Target: a bacterial protein-tyrosine-phosphatase, possibly one domain of a longer protein: MKKIRHIIFFCTGNTCRSPMAEGIARKILAKRGVTDMKVESYGLLDLGSVPPAFPAQIACAAHGINISAHRSQKITRQAAEKADLILTMEHMHVDWLIENVSEKLARKAFLITEFGRSDHPAREEPMEIPDPVDEPQRSYNRVFKMLENEIERIISYLITEDKI

Starting binder, a 75-residue minibinder: SLGERLEEILREFENRMEMLLGIYNAKMEALRRRLEEEGDERARRRMEEAAEELRDVVQDVAEKYARRLAEAAAQ

Here is the predicted structure of the unmutated complex.
Amino acid sequence: MKKIRHIIFFCTGNTCRSPMAEGIARKILAKRGVTDMKVESYGLLDLGSVPPAFPAQIACAAHGINISAHRSQKITRQAAEKADLILTMEHMHVDWLIENVSEKLARKAFLITEFGRSDHPAREEPMEIPDPVDEPQRSYNRVFKMLENEIERIISYLITEDKI
Amino acid sequence: SLGERLEEILREFENRMEMLLGIYNAKMEALRRRLEEEGDERARRRMEEAAEELRDVVQDVAEKYARRLAEAAAQ
Repeated sequence: MKKIRHIIFFCTGNTCRSPMAEGIARKILAKRGVTDMKVESYGLLDLGSVPPAFPAQIACAAHGINISAHRSQKITRQAAEKADLILTMEHMHVDWLIENVSEKLARKAFLITEFGRSDHPAREEPMEIPDPVDEPQRSYNRVFKMLENEIERIISYLITEDKI
Repeated sequence: SLGERLEEILREFENRMEMLLGIYNAKMEALRRRLEEEGDERARRRMEEAAEELRDVVQDVAEKYARRLAEAAAQ
């Protein structure tokens, strides 16, 4: 029976979706009284340690979440292997991790909209988290809400299953 | 009390606005530097875009808190 103590959120650039997810998760965990969880975010690309996109920072700030100190970082094998759970935004992110970082990640990397759900799915594919890059502020706000809903569901699931 | 509830809502709204403005001011200072010190004219358009992005979010936050105040006052 494996406890979860280290969660990574993963997207392409680590400037929009995954930094927002990291901030959201920290807020929800704190509200639930979980104090021993390590939360990080990484990307597929090396963008050279840049801050999150301004619209992502604004979307978070509207909900009392400050991600302005975050700097983009590319995933490493070391980071991925240390994590207990890796939550991705798209199916291709899961595939990329398994193919390019380690086959062992198949056991811990999941699409964020699929993890912890009942296993009686409709035949349709689950929604991915859309990439808001180069889109208006309202797209970032919509993505924020999608992430907030999924992360609340996931943290509730982990608590109910005695994983955290 | 009603007064305490209204004060909490207003304090929360003020904190949201302070955070939004802090993030905006930092962005504007960085863009102003690029325009004035580096001659990067793209910063001018980005300053306009940042102002629009802030305005949209401020409007949404203001509408949310106006509803919460109205709901609290109706109790």

The structures and the changes in binding described here were all computed; nothing was measured in the lab.

### Trial 1: M19F/I23V/K27I

M19F/I23V/K27I, all on helix 1 of the binder, was predicted to impair binding severely. In the baseline, here the starting design, M19 lay against the target's A61, G64 and N66, I23 against its F54 and Q57, and K27 against F54. With all three mutations, the binder could no longer be placed on the target with any certainty. Phenylalanine is bulkier than methionine and valine smaller than isoleucine, so the fit may have suffered at both positions, but the trial could not say which mutation did the damage. The baseline was unchanged.

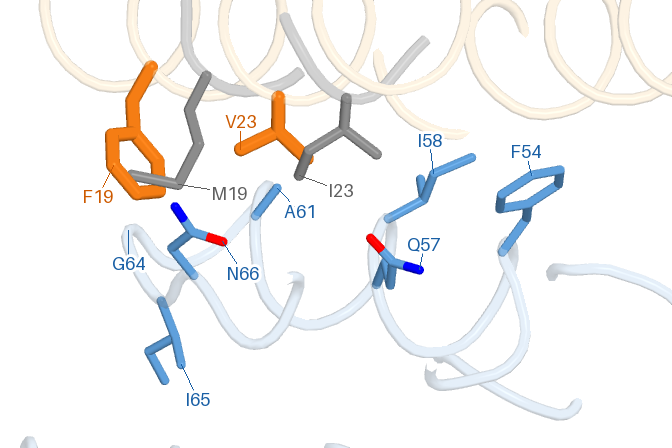
M19F and I23V in close-up, old side chains gray and new ones orange, with target residues F54, Q57, I58, A61, G64, I65 and N66 in blue. Each close-up shows one of several predicted models, with close polar atoms joined by dashes; the text goes by what most predictions agree on, which may be fewer bonds.

### Trial 2: M19I/A50W

M19I/A50W was expected to hurt badly. M19, on helix 1, touched the target's A61, G64 and N66; A50, on helix 2, sat against its F54. Neither contact could be read with confidence afterward. Tryptophan is far larger than alanine, and a crowded spot beside F54 is a plausible cause, though M19I may have contributed. The baseline stayed as it was.

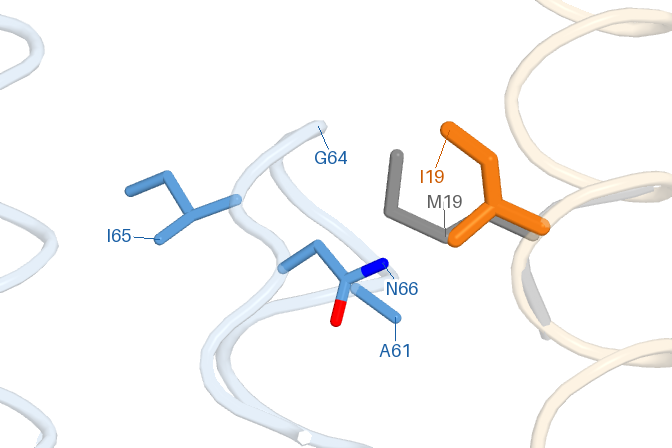
M19I, with the variant laid onto the earlier design's pose, near target residues A61, G64, I65 and N66.

### Trial 3: R16W/V57E/V61L

For R16W/V57E/V61L, computed binding went down sharply. R16 on helix 1 had hydrogen-bonded through its side chain to the backbone of the target's A62 and lain along A62, H63 and G64, despite a like charge nearby on the target's K27. On helix 2, V57 touched I58 and Q137, and V61 touched A62. None of these contacts survived in a trustworthy form. Tryptophan cannot replace arginine's charge, and glutamate puts a charge where a greasy valine had been; either could have contributed. The baseline did not change.

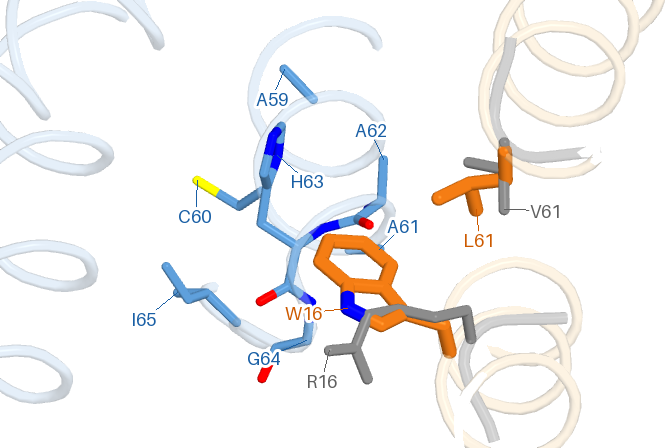
R16W and V61L, with the variant laid onto the earlier design's pose, near target residues A59, C60, A61, A62, H63, G64 and I65.

### Trial 4: A50V

A50V, a single mutation on helix 2, was predicted to be strongly deleterious. The contact list does not explain this: alanine lay against the target's F54 before, and valine still did after. Valine's extra bulk may have been too much for a close approach between helix and ring. The baseline remained the starting design.

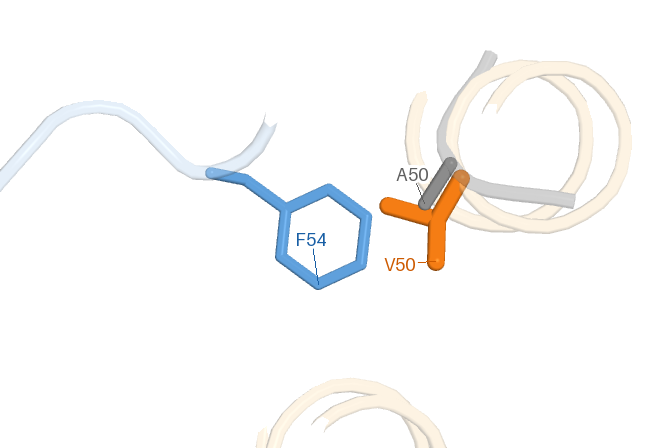
A50V beside target residue F54.

### Trial 5: D60Y

D60Y, further along helix 2, was expected to reduce affinity greatly. D60 had no lasting contact with the target, so no lost interaction accounts for the result, yet the predicted placement of the whole binder became unreliable. A large aromatic ring in place of a small charged side chain may have disturbed the surroundings, but that is only an inference. The mutation was not carried forward.

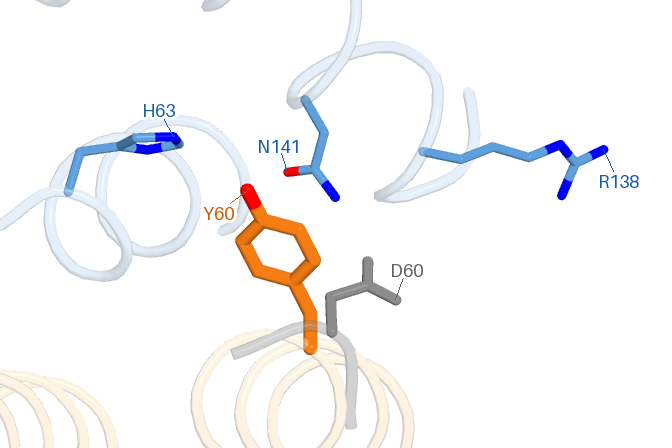
D60Y with target residues H63, R138 and N141.

### Trial 6: Y24F/A50L/E53R

Y24F/A50L/E53R was predicted to impair binding by a wide margin. Y24, on helix 1, had only grazed the target's F54. On helix 2, A50 rested on F54, and E53 lay against F54 and Q137. The variant gave no dependable pose. A50L added bulk where A50V had already been costly, and E53R reversed a charge; the three effects could not be separated. The baseline was kept.

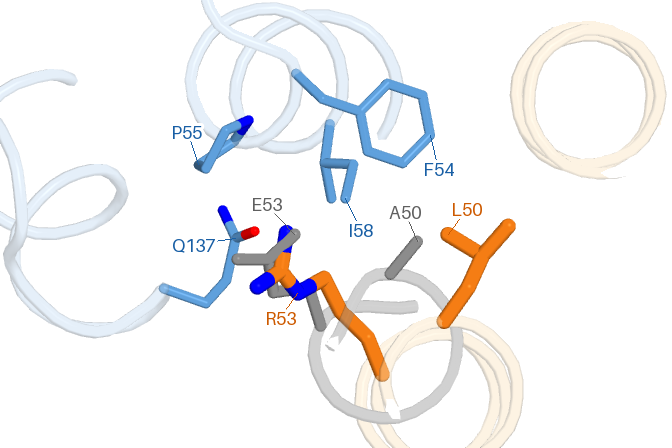
E53R and A50L near target residues F54, P55, I58 and Q137.

### Trial 7: R16N

R16N, tested alone, was expected to hurt a great deal. Arginine at this helix 1 position had reached the backbone of the target's A62 with a side-chain hydrogen bond and covered A62, H63 and G64. Asparagine left the interface without a reliable prediction. It is polar too, but shorter and uncharged, so it probably could not span the same stretch. The baseline held.

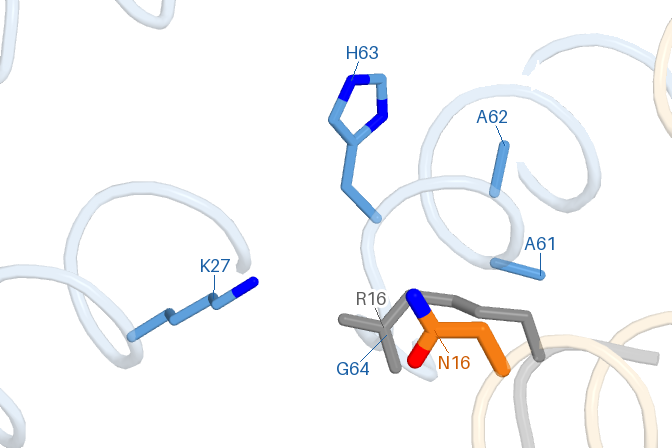
R16N with target residues K27, A61, A62, H63 and G64.

### Trial 8: K27Q

K27Q, on helix 1 of the binder, was predicted to be beneficial. Lysine had lain against the target's F54, and glutamine did the same, so the contact itself was kept. What changed was the charge: a neutral side chain may simply be more comfortable beside an aromatic ring here. K27Q was carried forward, and the baseline now had Q27.

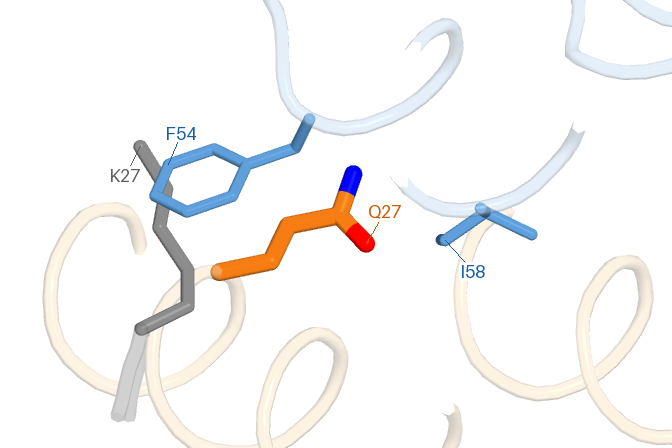
K27Q with target residues F54 and I58.

### Trial 9: L20Q

With L20Q, computed binding went down heavily. L20, on helix 1, had lain against the target's I58 and A61, and the mutation left no pose that could be trusted. Glutamine is similar in length to leucine but polar, which suggests that this greasy patch needed a greasy partner. The baseline kept L20.

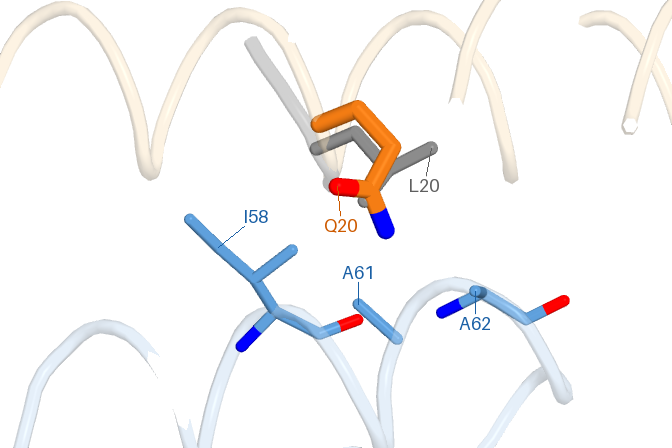
L20Q, with the variant laid onto the earlier design's pose, near target residues I58, A61 and A62.

### Trial 10: I23T/A26Q

I23T/A26Q, both on helix 1, was expected to reduce affinity. In the baseline, I23 touched the target's Q57 and I58, while A26 sat against F54. T23 kept those neighbors and also met F54, but Q26 left F54 and only brushed S68. Both mutations put polar groups in place of hydrophobic ones, a likely cost, though their shares were unknown. Neither was adopted.

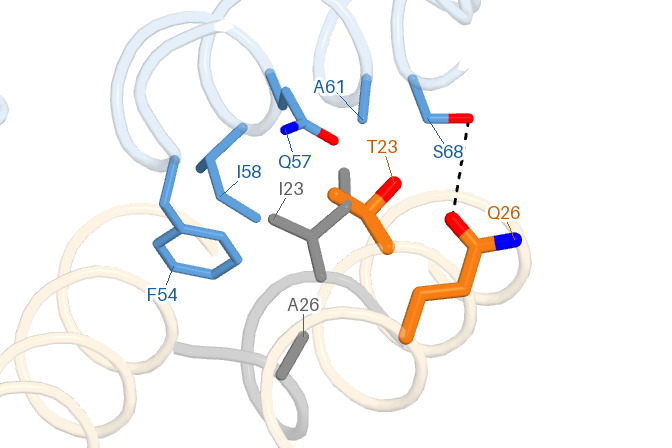
I23T and A26Q with target residues F54, Q57, I58, A61 and S68.

### Trial 11: G22T/L31F

G22T/L31F was predicted to be highly deleterious. Both positions are on helix 1, and neither side chain had a steady contact with the target before or after, so the interface does not explain the drop. The harm may have arisen within the binder itself, since both mutations added bulk. The baseline was unchanged.

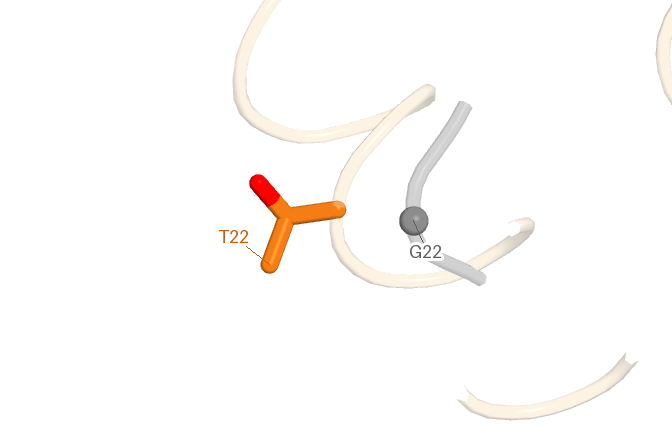
G22T, with no target residue close enough to be drawn.

### Trial 12: N15T/Y24F/E53D

N15T/Y24F/E53D was predicted to be about neutral. N15, on helix 1, made no steady contact in either form. Y24, also without a steady contact in this baseline, became a phenylalanine that just reached the target's F54. On helix 2, E53 had hydrogen-bonded through its side chain to the backbone of Q137; the shorter D53 lost that bond but still lay against Q137. A small gain and a small loss may have offset each other. The baseline did not move.

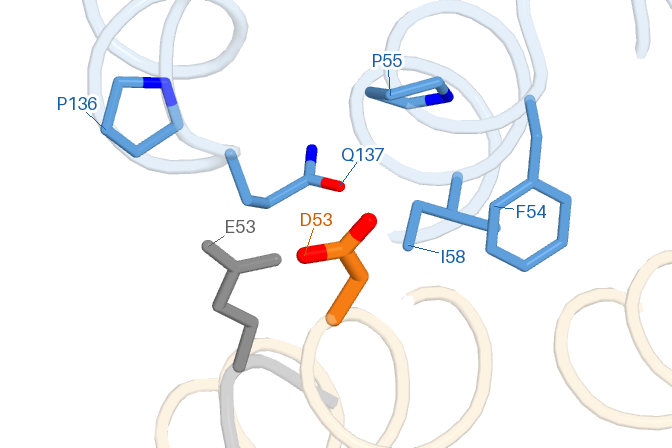
E53D with target residues F54, P55, I58, P136 and Q137.

### Trial 13: Y24F/E53D

Y24F/E53D, the previous set without N15T, was expected to enhance affinity. F24 now lay firmly against the target's F54, where Y24 had made no steady contact. D53 again stayed beside Q137 without the hydrogen bond. Removing tyrosine's hydroxyl left a more hydrophobic ring, which plausibly suited F54, though the pair was not split. Since N15T was the only difference from the trial before, threonine at 15 appeared unhelpful, for reasons the contacts do not show. Both mutations joined the baseline, which now carried F24, Q27 and D53.

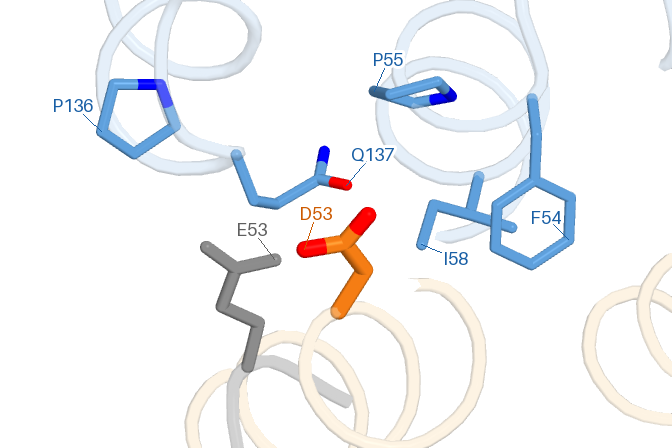
E53D with target residues F54, P55, I58, P136 and Q137.

### Trial 14: Q27W/D53Y/D60Y

Q27W/D53Y/D60Y was predicted to impair binding strongly. The new rings did find partners: W27 lay on the target's F54, P55 and I58, and Y53 on I58, Q137 and N141, while Y60 only grazed A62 and H63. But the binder shifted as a whole, and F24 and A50 both lost F54. Three large aromatics probably forced the helices out of their earlier fit, so more contact at the mutated positions did not mean a better interface. The baseline was retained.

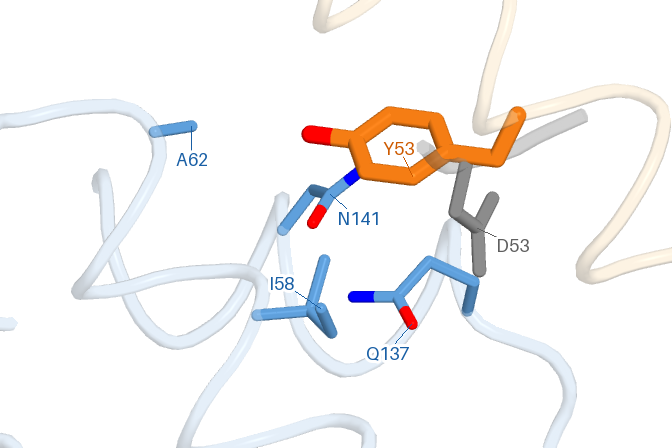
D53Y, with the old binder laid onto the new pose, near target residues I58, A62, Q137 and N141.

### Trial 15: Q27K/A50Q/L54F

Q27K/A50Q/L54F was expected to hurt. K27 and Q50 both stayed against the target's F54, as their predecessors had. On helix 2, the binder's L54 had barely met I58, and the phenylalanine that replaced it settled there properly. L20 also gained A62, but F24 lost its hold on the target's F54. The return of a charge at 27 and the larger side chain at 50 are both possible causes. The baseline stayed in place.

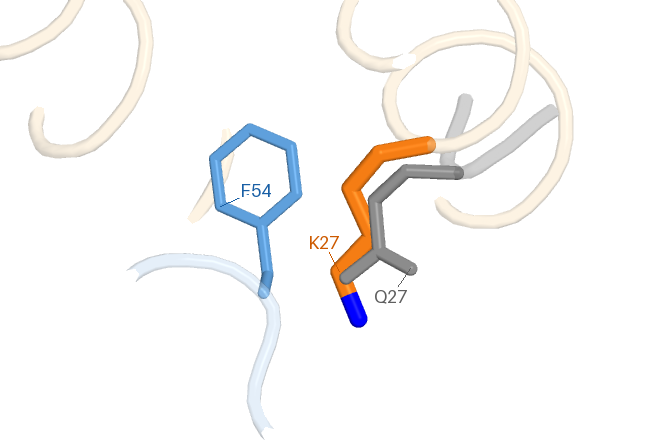
Q27K beside target residue F54.

### Trial 16: F24T/A50D/L54I

With F24T/A50D/L54I, computed binding fell steeply. F24 and A50 had both lain against the target's F54; T24 only skimmed I58, and D50 only skimmed P136 and Q137. I54 did settle on I58, and A26 moved onto F54, while R46 gained a side-chain hydrogen bond to the backbone of D134. Against that, R16 and M19 lost G64, and I23 lost F54. Replacing two hydrophobic side chains at the target's F54 with polar ones is the likeliest reason. None of the three was kept.

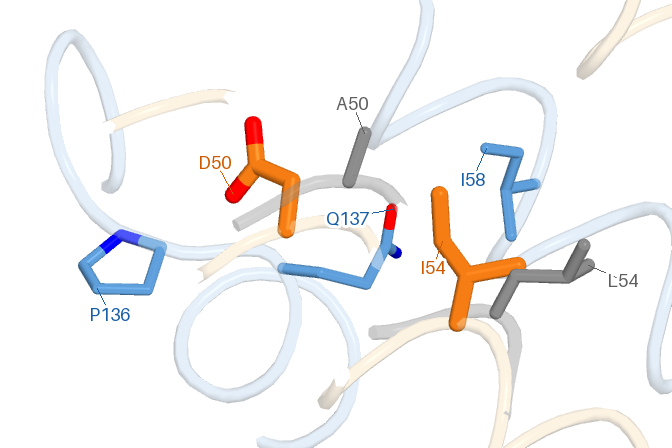
A50D and L54I, with the old binder laid onto the new pose, near target residues I58, P136 and Q137.

### Trial 17: I23T

I23T, now on its own, was predicted to be deleterious. I23 had touched the target's F54 and Q57; T23 touched Q57 and I58 instead. The neighborhood rearranged: L20 gained A62, and A26 and A30 gained F54, but F24 and A50 lost F54 and V57 lost Q137. Threonine is smaller and more polar than isoleucine, so it probably anchored this hydrophobic spot less well. The baseline kept I23.

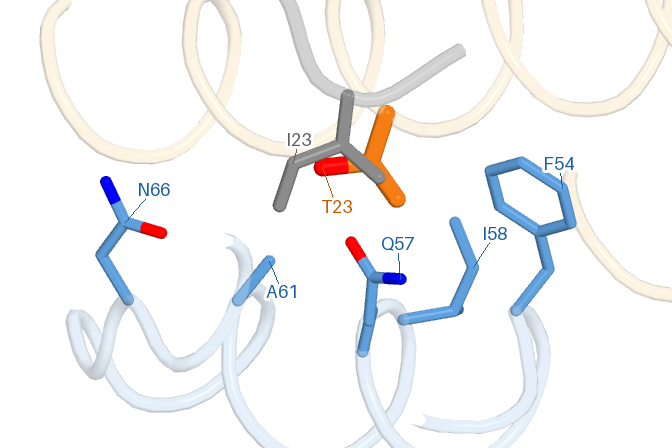
I23T with target residues F54, Q57, I58, A61 and N66.

### Trial 18: Q27Y/E29A/D53E

Q27Y/E29A/D53E was predicted to improve binding. Y27 lay against the target's F54, as Q27 had, and E53 reached both F54 and Q137, where D53 had met only Q137. Position 29, on helix 1, had no steady contact in either form. An aromatic ring beside F54 and a longer acidic side chain at 53 both look favorable, but the trial did not separate them. All three were adopted, so the baseline now had F24, Y27 and A29, with E53 restored.

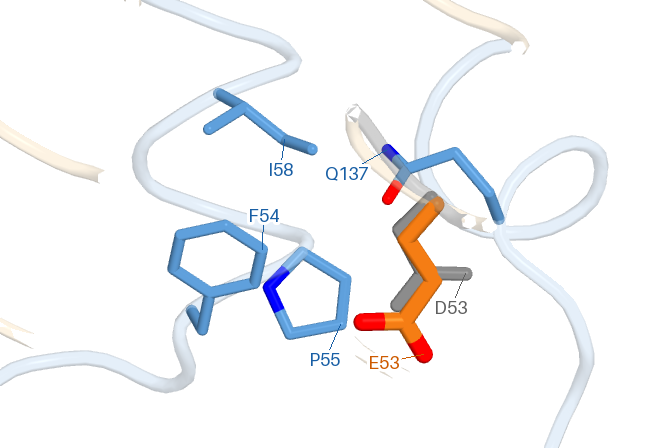
D53E with target residues F54, P55, I58 and Q137.

### Trial 19: I23T/Y27Q

I23T/Y27Q was expected to reduce affinity drastically. T23 again exchanged the target's F54 for I58 while keeping Q57, and Q27 still lay on F54. L20 gained A62, A26 gained F54, and E53 gained a side-chain hydrogen bond to the backbone of Q137. Meanwhile R16 lost A62, and F24 and A50 lost F54. I23T had already been costly alone in the earlier baseline; giving up the ring at 27 may have added to the loss. The baseline was left unchanged.

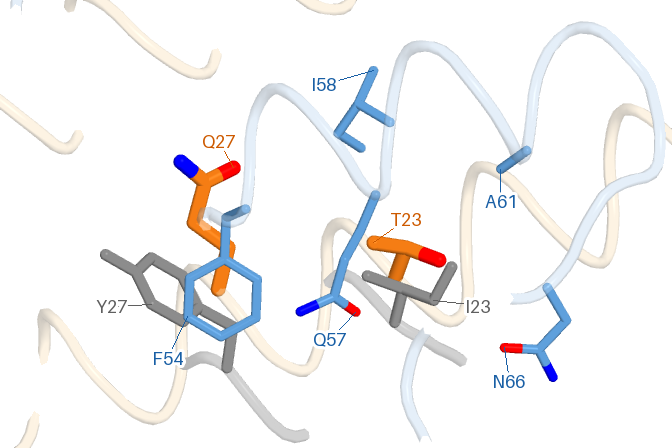
I23T and Y27Q with target residues F54, Q57, I58, A61 and N66.

### Final design

The best design was the baseline set in trial 18. It differs from the start by Y24F, K27Y and E29A, and its predicted binding is far better.

Final binder: SLGERLEEILREFENRMEMLLGIFNAYMAALRRRLEEEGDERARRRMEEAAEELRDVVQDVAEKYARRLAEAAAQ

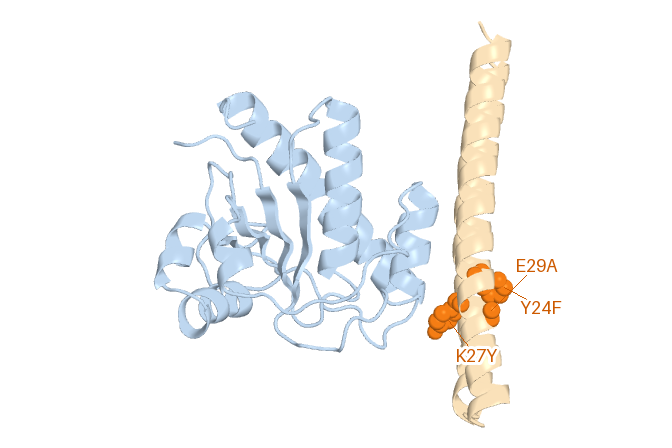
The whole final complex, with the target pale blue, the binder pale orange, and the side chains that differ from the start shown as orange spheres.

### What this target wants from a binder

The predictions favor two helices closing around the target's F54, with hydrophobic contacts running on to I58, A61 and A62. Helix 1 carries much of this. L20 should stay greasy, since glutamine alone was very costly, and I23 should stay isoleucine, since threonine alone was clearly worse. M19 is best left as it is, although its replacements were tried only alongside other mutations.

Around F54, position 24 appears to favor phenylalanine, and position 27 a neutral side chain, with tyrosine the best found. Neutrality is not enough, however: isoleucine and tryptophan at 27 both appeared in sets that failed badly. Position 50 should remain a small alanine. Valine alone was very harmful there, and no set with a larger residue at 50 helped.

At the other end of the site, R16 is the polar anchor. It pairs a long charged side chain with the backbone of A62, and asparagine could not stand in for it. Position 53 seems to want an acid, glutamate or aspartate, near Q137; arginine and tyrosine appeared only in failing sets. V57 and V61 are best kept as modest hydrophobics, though they were tested only together.

The predictions also advise against adding bulk for its own sake. D60Y was very costly alone, and G22T/L31F was too, though none of those positions had a steady contact to lose. New contacts counted for little when they displaced F24 and A50 from the target's F54.